Student: The target is a glycoside hydrolase from a Flavobacteriales bacterium: MYLTRSFLKLVCCAFVVIGTWRIQAQPIEGVCFSAPAEEVGDASMAQVQAIGADWICLMPYAFARTEDGLVRFDPDGHQYWGERPVGIRAMVRMAKARGMKVMLKPHLWLGHGGFTGTYVPDSAIGWEGYERSYRDYILYFATLARETGVDLFCIGTEMQAFVQARPAYWNKLIDKVSDAYQGPLTYAANWDEVQDVPFWSRMRFIGVDGYFPITAEPAPSLSALEAGWRPHAEALAQLSARVDRPVLFTEIGYCCTSACAARPWSEDPEAPLDEAAQSRAWQAFFNAQRDKPWYAGCFVWKWFAAPDLDEERRGNGFSPQGRAAMDVVRKEFKGRNAAP

The starting binder is: MELVKKTLEFYGVPVDVIVYLDEDGDLKLEVETEKLDKGDIAELFFFLPDDFMEDLEDAVLKEINSKGGKITKKELRRKIFRIIRRYRDGFPDK

Modelled complex:
């Protein structure tokens, strides 16, 4: 019977399409991969994949002095291998060969203790130079993202003062980036900026570097941390609903200290290690976000390739590698990948 | 034990880069300068010229070899870049 066979084909096609949508709805589970100074191989991608991560964030840096605001980078010089096109191309190739996806997130380092969130030039000439050199920097890496097949491009990181002072510039920058790179875009807002970014409707994700102050208590309980997360998660849910975009934690991390959730962006190199506090902070983060329809995923801040890891482990910094918190992250990433 | 001292200018300020072996025989690098802060040193190492790096590496390799040490140029470069990373990224060598 011709009608019976045609009906079965239609049912099979509909079922396959439905199954595909469920797979594509899985949250992003990635790491912020600190740029290696020297070439690394496939083993570095394997180590990321082994914790259940299926994304990697590559972060080339540029430098600007606060005195002139001129954004500078040297793609053909001796900046770290992982910041240069040769390194970016190699790491994207290796990650994609393993079925991982890549975000490219160019960072700007301001000299003399500057913070991009508060920096603006102090003259019209300064503004002209800053806008032009930042555009040139971002378009260079947007072009590289297109050429290499990068899966997500981040147009800026924690640049509140610039975004607020120059909204027309950012709209034009997004136009130019979209011409150079046709993939999805995001912006990485600081935790105290995210509500005020005027162009979320032009982004695939509401990107946030999720260093929300959770509690001032040292060594807080899991329940105290979860309670401290609740108002932030509610505010993000409201923003997501208002803008009709999911939230991506473009950075999330906690130092290995008892006070790591009070001012999570802040380091205290003299504080004693507290692996249990770091672990509870990670667990509370995942508990607050898990199963929220607005939650698009996270990128762990920060990941280091060998040989850089040994130096990082001497301190009490962000990397969960070699700490109890790594088990919390691994369990979450592998549990989500194995979800029925 | 000091192996090499090389000097360059950063906006008119002399900066001495000193490579030495500590008491345990580990390769160390020290930056000695009059009035530069951590941000200035980070910028310097962000844009360090290739010819300065080659000259530094060659001088250090020559000193190690003259003392009977065995290190490849690739291995030496890796050690130097790790130390430079500390200065650039705010983790000075201790």
């Amino acid at each position: 019977m011709y009608l019976t066979r045609s009906f079965l084909k239609l049912v099979c096609c509909a079922f396959v399409v439905i199954g595909t949508w469920r797979i594509q709805a899985q949250p992003i589970e990635g790491v912020c991969f600190s740029a290696p100074a020297e070439e690394v191989g496939d083993a570095s991608m394997a180590q990321v994949q082994a914790i259940g991560a299926d994304w990697i964030c590559l972060m080339p840096y540029a430098f600007a002095r606060t005195e002139d605001g001129l954004v500078r980078f040297d793609p053909d010089g001796h900046q770290y291998w992982g910041e240069r096109p040769v390194g970016i191309r190699a790491m994207v190739r290796m990650a994609k060969a393993r079925g991982m996806k890549v975000m490219l997130k160019p960072h700007l380092w301001l000299g003399h203790g500057g913070f991009t969130g508060t920096y603006v030039p102090d003259s019209a000439i300064g503004w002209e130079g800053y806008e032009r050199s930042y555009r040139d920097y971002i378009l260079y890496f947007a072009t590289l993202a297109r050429e290499t097949g990068v899966d997500l491009f981040c147009i800026g990181t924690e640049m509140q003062a610039f975004v607020q002072a120059r909204p027309a510039y950012w709209n034009k920058l997004i136009d130019k980036v979209s011409d150079a790179y046709q993939g999805p875009l995001t912006y990485a807002a600081n935790w105290d900026e995210v509500q005020d970014v005027p162009f979320w409707s032009r982004m695939r994700f509401i990107g946030v570097d999720g260093y929300f102050p959770i509690t001032a208590e040292p060594a807080p309980s899991l329940s105290a941390l979860e309670a401290g997360w609740r108002p932030h998660a509610e505010a993000l849910a409201q923003l997501s609903a208002r803008v009709d975009r999911p939230v991506l934690f473009t950075e999330i991390g906690y130092c290995c200290t008892s006070a790591c959730a009070a001012r999570p962006w802040s380091e205290d190199p003299e504080a004693p290690l507290d692996e249990a506090a770091q672990s509870r902070a990670w667990q509370a983060f995942f508990n607050a976000q898990r199963d929220k329809p607005w939650y698009a995923g996270c990128f762990v801040w920060k990941w280091f390739a060998a040989p850089d890891l040994d130096e990082e482990r001497r301190g009490n910094g962000f990397s969960p590698q070699g700490r109890a918190a790594m088990d919390v992250v691994r369990k979450e990433f592998k549990g989500r990948n194995a979800a029925p | 034990m000091e192996l090499v001292k090389k000097t360059l200018e950063f906006y008119g300020v002399p900066v001495d880069v000193i490579v030495y072996l500590d008491e345990d025989g580990d390769l160390k690098l020290e930056v000695e300068t009059e009035k530069l802060d951590k941000g200035d040193i980070a910028e310097l190492f962000f844009f360090l010229p290739d010819d300065f790096m080659e000259d530094l590496e060659d001088a250090v390799l020559k000193e190690i070899n003259s003392k009977g040490g065995k290190i490849t140029k690739k291995e030496l470069r890796r050690k130097i870049f790790r130390i430079i990373r500390r200065y650039r990224d705010g983790f000075p060598d201790k």

How does it sit?

Tutor: Its first helix lays Phe46 and Phe47 against the target's Phe63 and neighbours, while its Glu43 pairs with the target's Arg65 and Arg72. Its third helix presents arginines to the target's Glu83, Asp308 and Glu311. All structures and binding effects here are computed, not measured.

Student: The first step is D40T/F47L. The binder's Asp40 hydrogen-bonds to the target's His112, and Phe47 rests on Phe63, Arg72, Phe73 and Asp74. Does this impair binding?

Tutor: Yes, predicted binding is severely impaired, and no reliable pose emerges. Losing a hydrogen bond and a ring together may be too much, but their effects cannot be separated.

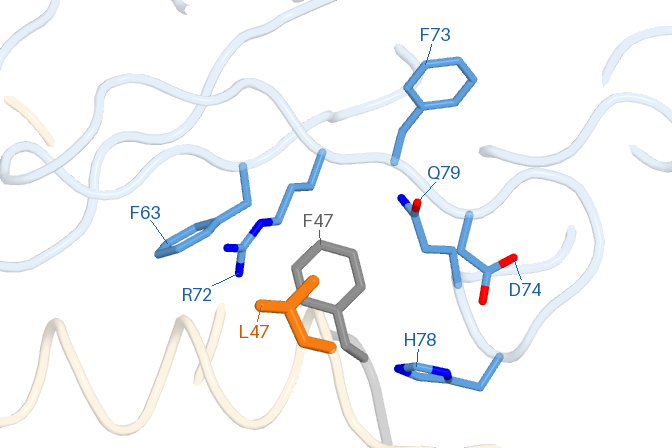
F47L near the target's Phe63, Arg72 and Phe73, with the old side chain gray, the new orange and target residues blue. Throughout, dashed lines are the polar contacts of just the one model drawn; the discussion ignores those that don't recur across predictions.

Student: Next is D37G/F46E/F47W. The binder's Asp37 hydrogen-bonds to the target's His112, and Phe46 covers Tyr61, Ala62, Phe63 and Gln79 beside Phe47. Does this variant bind more tightly?

Tutor: No, predicted binding is far weaker, with no dependable placement. Putting a charge against an aromatic patch is one plausible cause.

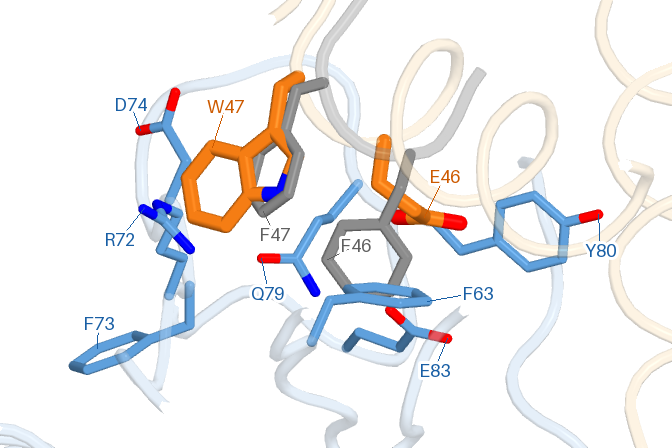
F46E and F47W near the target's Phe63, Phe73 and Gln79.

Student: E43I/L48K/R78V replaces the binder's arginine-pairing Glu43, Leu48, whose backbone bonds to the target's His78, and Arg78, which touches the target's Glu38. How should it rank?

Tutor: Far below the reference in the predictions, and its pose is uncertain. Isoleucine cannot make Glu43's salt bridges, which may contribute. The starting design remains the reference.

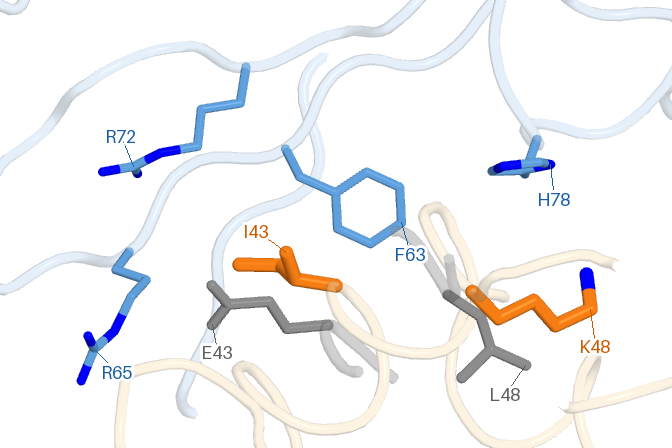
E43I and L48K near the target's Arg65, Arg72 and His78.

Student: In D26Y/A42S/R82A, the binder's Ala42 touches the target's Trp109, while Asp26 and Arg82 have no stable partners. Does binding suffer?

Tutor: No, predicted binding improves, and this becomes the reference. Tyr26 lies against the target's Arg314, Ala82 meets Pro307, and Ser42 grazes Phe63. The added packing may outweigh losses such as Asp40's hydrogen bond, though no single substitution can be credited.

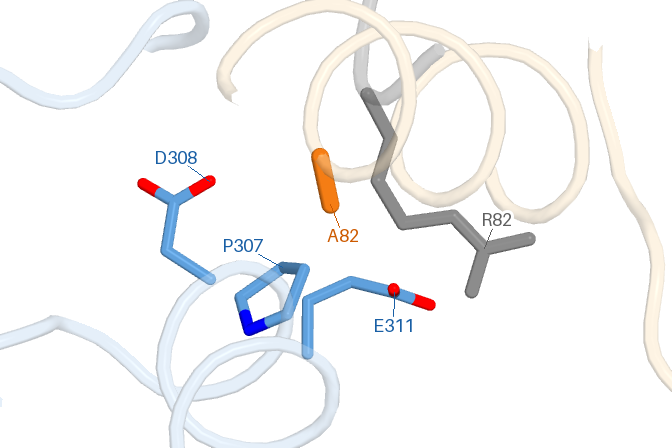
R82A near the target's Pro307, Asp308 and Glu311.

Student: F46M/R78K changes the binder's Phe46, on its aromatic patch, and Arg78, now against the target's Glu38 and Pro307. Is binding tighter?

Tutor: No, it is predicted to be weaker. Met46 keeps only the target's Phe63, and Lys78 hardly reaches Glu38. Both slimmer side chains probably cover too little surface.

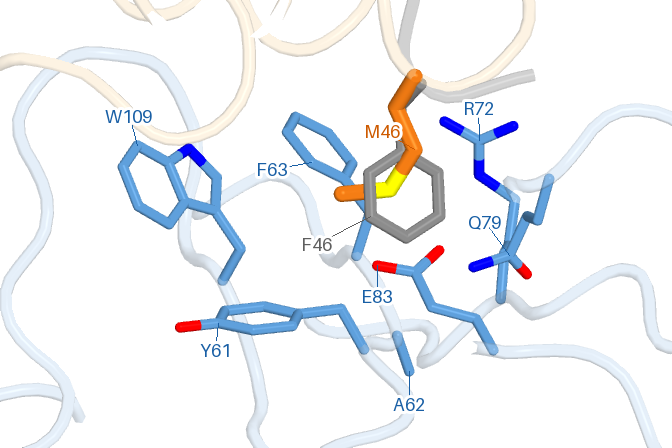
F46M near the target's Tyr61, Phe63 and Gln79.

Student: With Y11R/K38E, the binder's Tyr11 only brushes the target's Arg65, and Lys38 has no lasting contact. Where does it rank?

Tutor: Far above the reference in the predictions, so both substitutions carry forward. The pose shifts: the binder's Glu38 meets the target's His112, and its Asp37 forms a salt bridge with Arg65. Arg11 sits near the target's Arg65 and Arg72, where repulsion is expected, so the gain may come from the new seating.

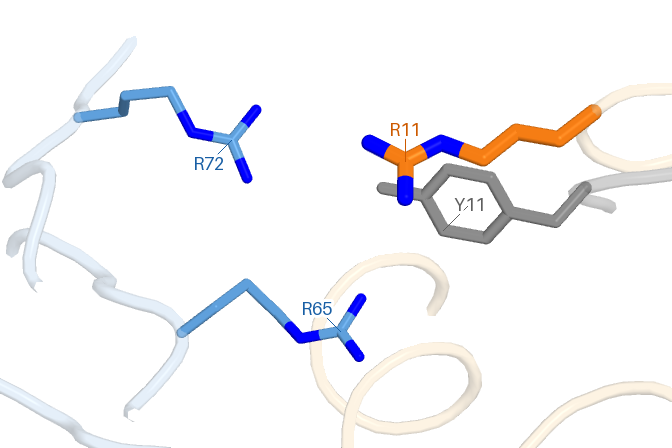
Y11R near the target's Arg65 and Arg72.

Student: K28E/K67E reverses two binder lysines, neither in steady contact with the target. Does it impair binding?

Tutor: No, modelled binding improves, making this the reference. The binder's Glu28 and Asp22 now both pair with the target's Arg314, while its Glu67 has no partner. Replacing a positive charge near that arginine with a negative one is the likely benefit.

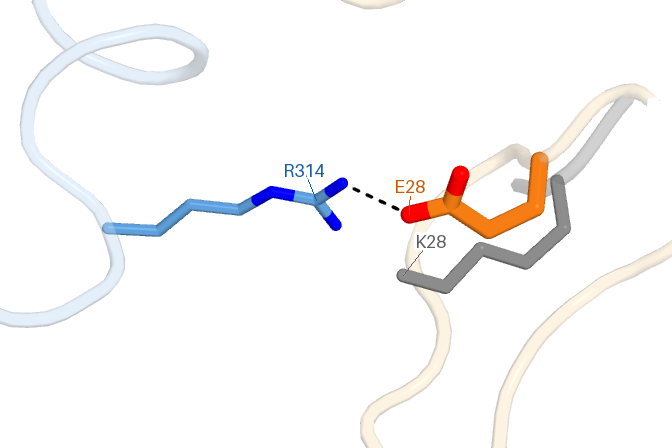
K28E near the target's Arg314.

Student: In D50L/D58N/P92N, the binder's Asp50 hydrogen-bonds to the target's His78, while Asp58 and Pro92 lack stable contacts. Does it bind more tightly?

Tutor: No, predicted binding weakens. Leu50 touches the target's His78 without that bond, and Asn92 reaches Trp109. The pose shifts and the binder's Asp37 loses Arg65, so lost polar pairings may be the cost.

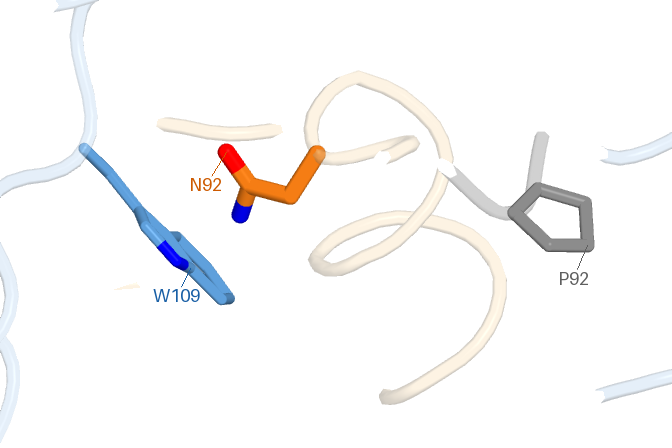
P92N near the target's Trp109, with the old binder overlaid on the new pose.

Student: D50L/D89E again removes the binder's partner for His78, and lengthens Asp89, which pairs with the target's Lys302. How does it rank?

Tutor: Far below the reference, as computed. Glu89 keeps its salt bridge and touches the target's Phe304, but the binder adopts a different pose, with Leu50 on the patch Phe47 occupied. An extra hydrophobic group may encourage a poorer seating.

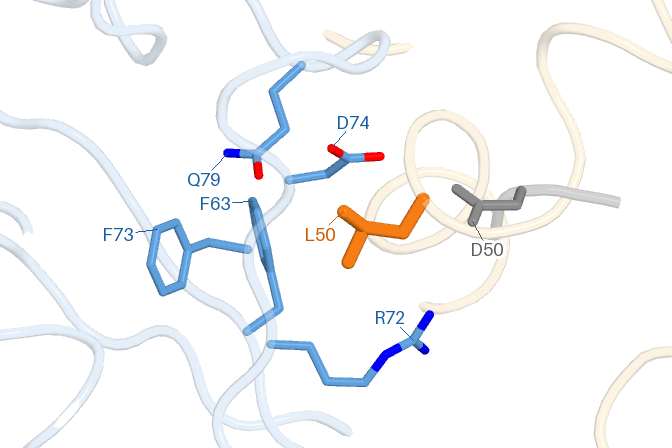
D50L near the target's Phe63, Arg72 and Phe73, with the old binder overlaid on the new pose.

Student: L21I/L27I alters two binder strands. Leu21 has no steady target contact, and Leu27 skims Arg314. Is binding impaired?

Tutor: Yes, severely in the prediction. Their own contacts are unchanged and do not explain it. Branching nearer the backbone might disturb the binder's internal packing, and its Asp37 and Glu38 do lose the target's Arg65 and His112.

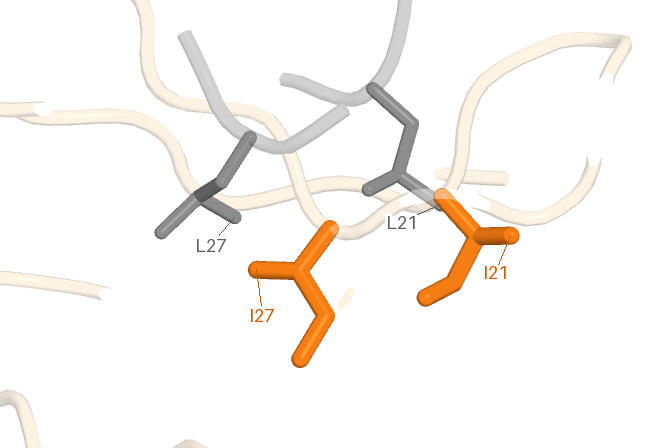
L21I and L27I, with no target residue close enough to be drawn.

Student: F81L/D89E pairs that same lengthening with a change at the binder's Phe81, which rests on the target's Ala37 and Tyr80. Is binding tighter?

Tutor: No, it is expected to be weaker. Glu89 still pairs with the target's Lys302. Leu81 touches the target's Ala37 and Glu38 and keeps a backbone bond to Tyr80, but no longer packs against it. The missing ring may matter, though D89E could share responsibility.

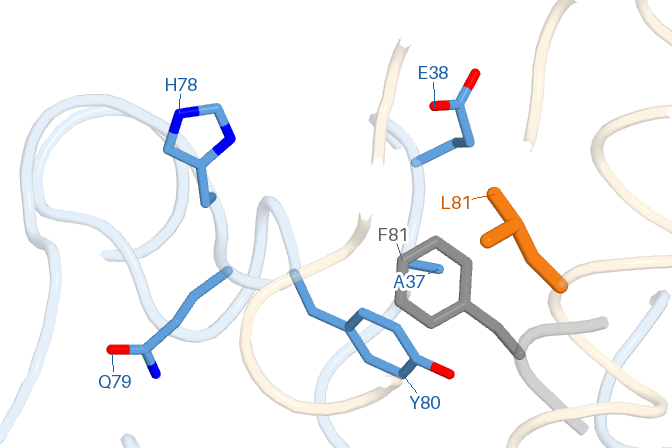
F81L near the target's Ala37, Glu38 and Tyr80.

Student: In R78H/K94W, the binder's Arg78 touches the target's Glu38 and Pro307 and pairs with Asp308, while Lys94 has no regular partner. Where does it rank?

Tutor: Far below the reference in the predictions. His78 of the binder keeps only Pro307, and Trp94 finds the target's Phe115. Shorter and mostly uncharged, histidine probably cannot replace arginine among these acids.

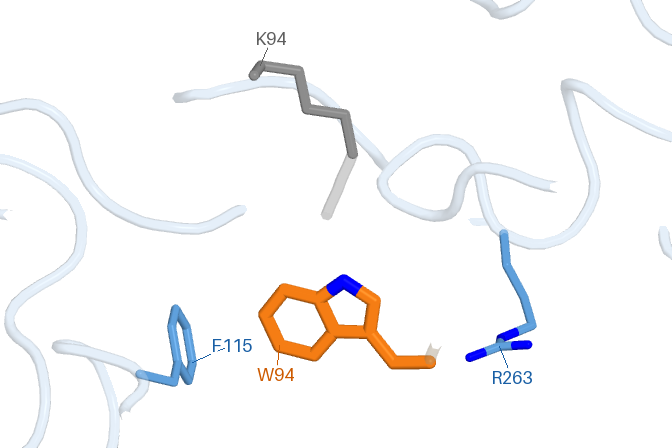
K94W near the target's Phe115 and Arg263, with the old binder overlaid on the new pose.

Student: R77Q/K79E changes the binder's Arg77 and Lys79, which form salt bridges with the target's Glu38 and Glu311, respectively. Does it impair binding?

Tutor: Yes, predicted binding falls sharply. Gln77 scarcely touches the target's Glu38, and Glu79 lies near its Asp310. Trading two attractions for a repulsion is the likely cause.

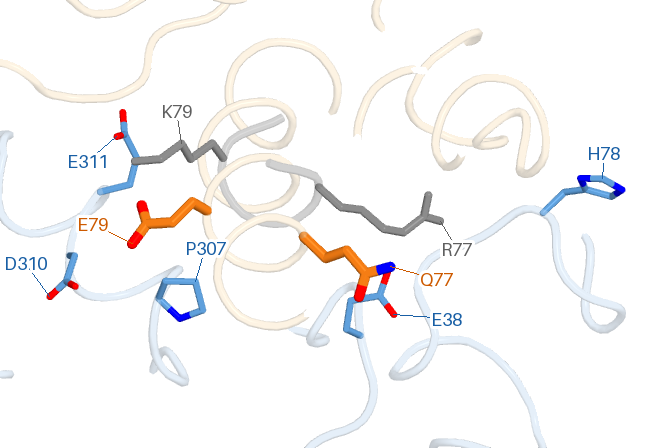
R77Q and K79E near the target's Glu38, Asp310 and Glu311.

Student: F47L/D50E changes the binder's Phe47, on the target's Phe63 and Arg72 through Asp74, and Asp50, bonded to His78. Does it bind more tightly?

Tutor: No, predicted binding is essentially unchanged, and the reference stays. Glu50 preserves the hydrogen bond. Leu47 only brushes the target's His78 and Gln79, but the binder's Phe46 gains Phe73, perhaps compensating. Phe47 is therefore replaceable in this setting.

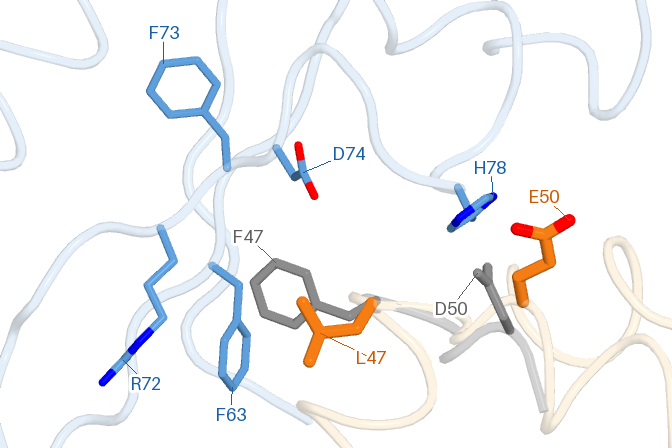
F47L and D50E near the target's Phe63, Phe73 and His78.

Student: Which design is best overall?

Tutor: The one carrying Y11R/D26Y/K28E/K38E/A42S/K67E/R82A, predicted to bind far better than the start, with a confidently modelled interface: MELVKKTLEFRGVPVDVIVYLDEDGYLELEVETEKLDEGDISELFFFLPDDFMEDLEDAVLKEINSEGGKITKKELRRKIFAIIRRYRDGFPDK

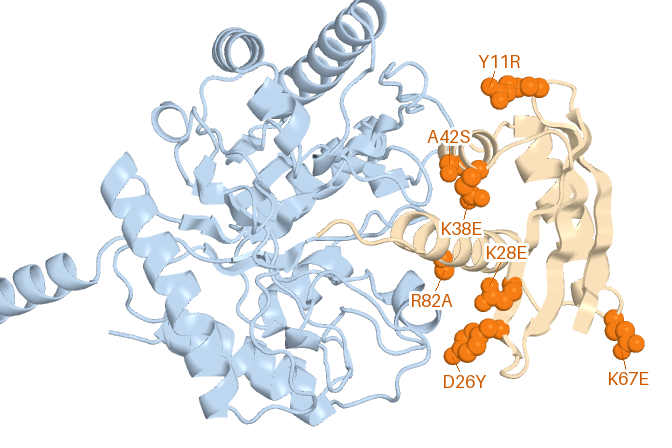
The final complex, with the target pale blue, the binder pale orange and side chains differing from the start as orange spheres.

Student: What does this target want from a binder?

Tutor: The predictions favor aromatic rings at binder positions 46 and 81, against the target's Phe63 patch and Tyr80. They favor acids at 37, 40 and 43 facing the target's Arg65 and Arg72, at 22 and 28 facing Arg314, and at 50 for hydrogen bonding to His78. Binder positions 77 to 79 appear to need long, positive side chains for the target's Glu38, Asp308 and Glu311.

Designs fare worse with leucine at 50, glutamate at 89, or isoleucines at 21 and 27, and when those rings or positive charges are removed. Since every substitution comes with others, these preferences remain inferences.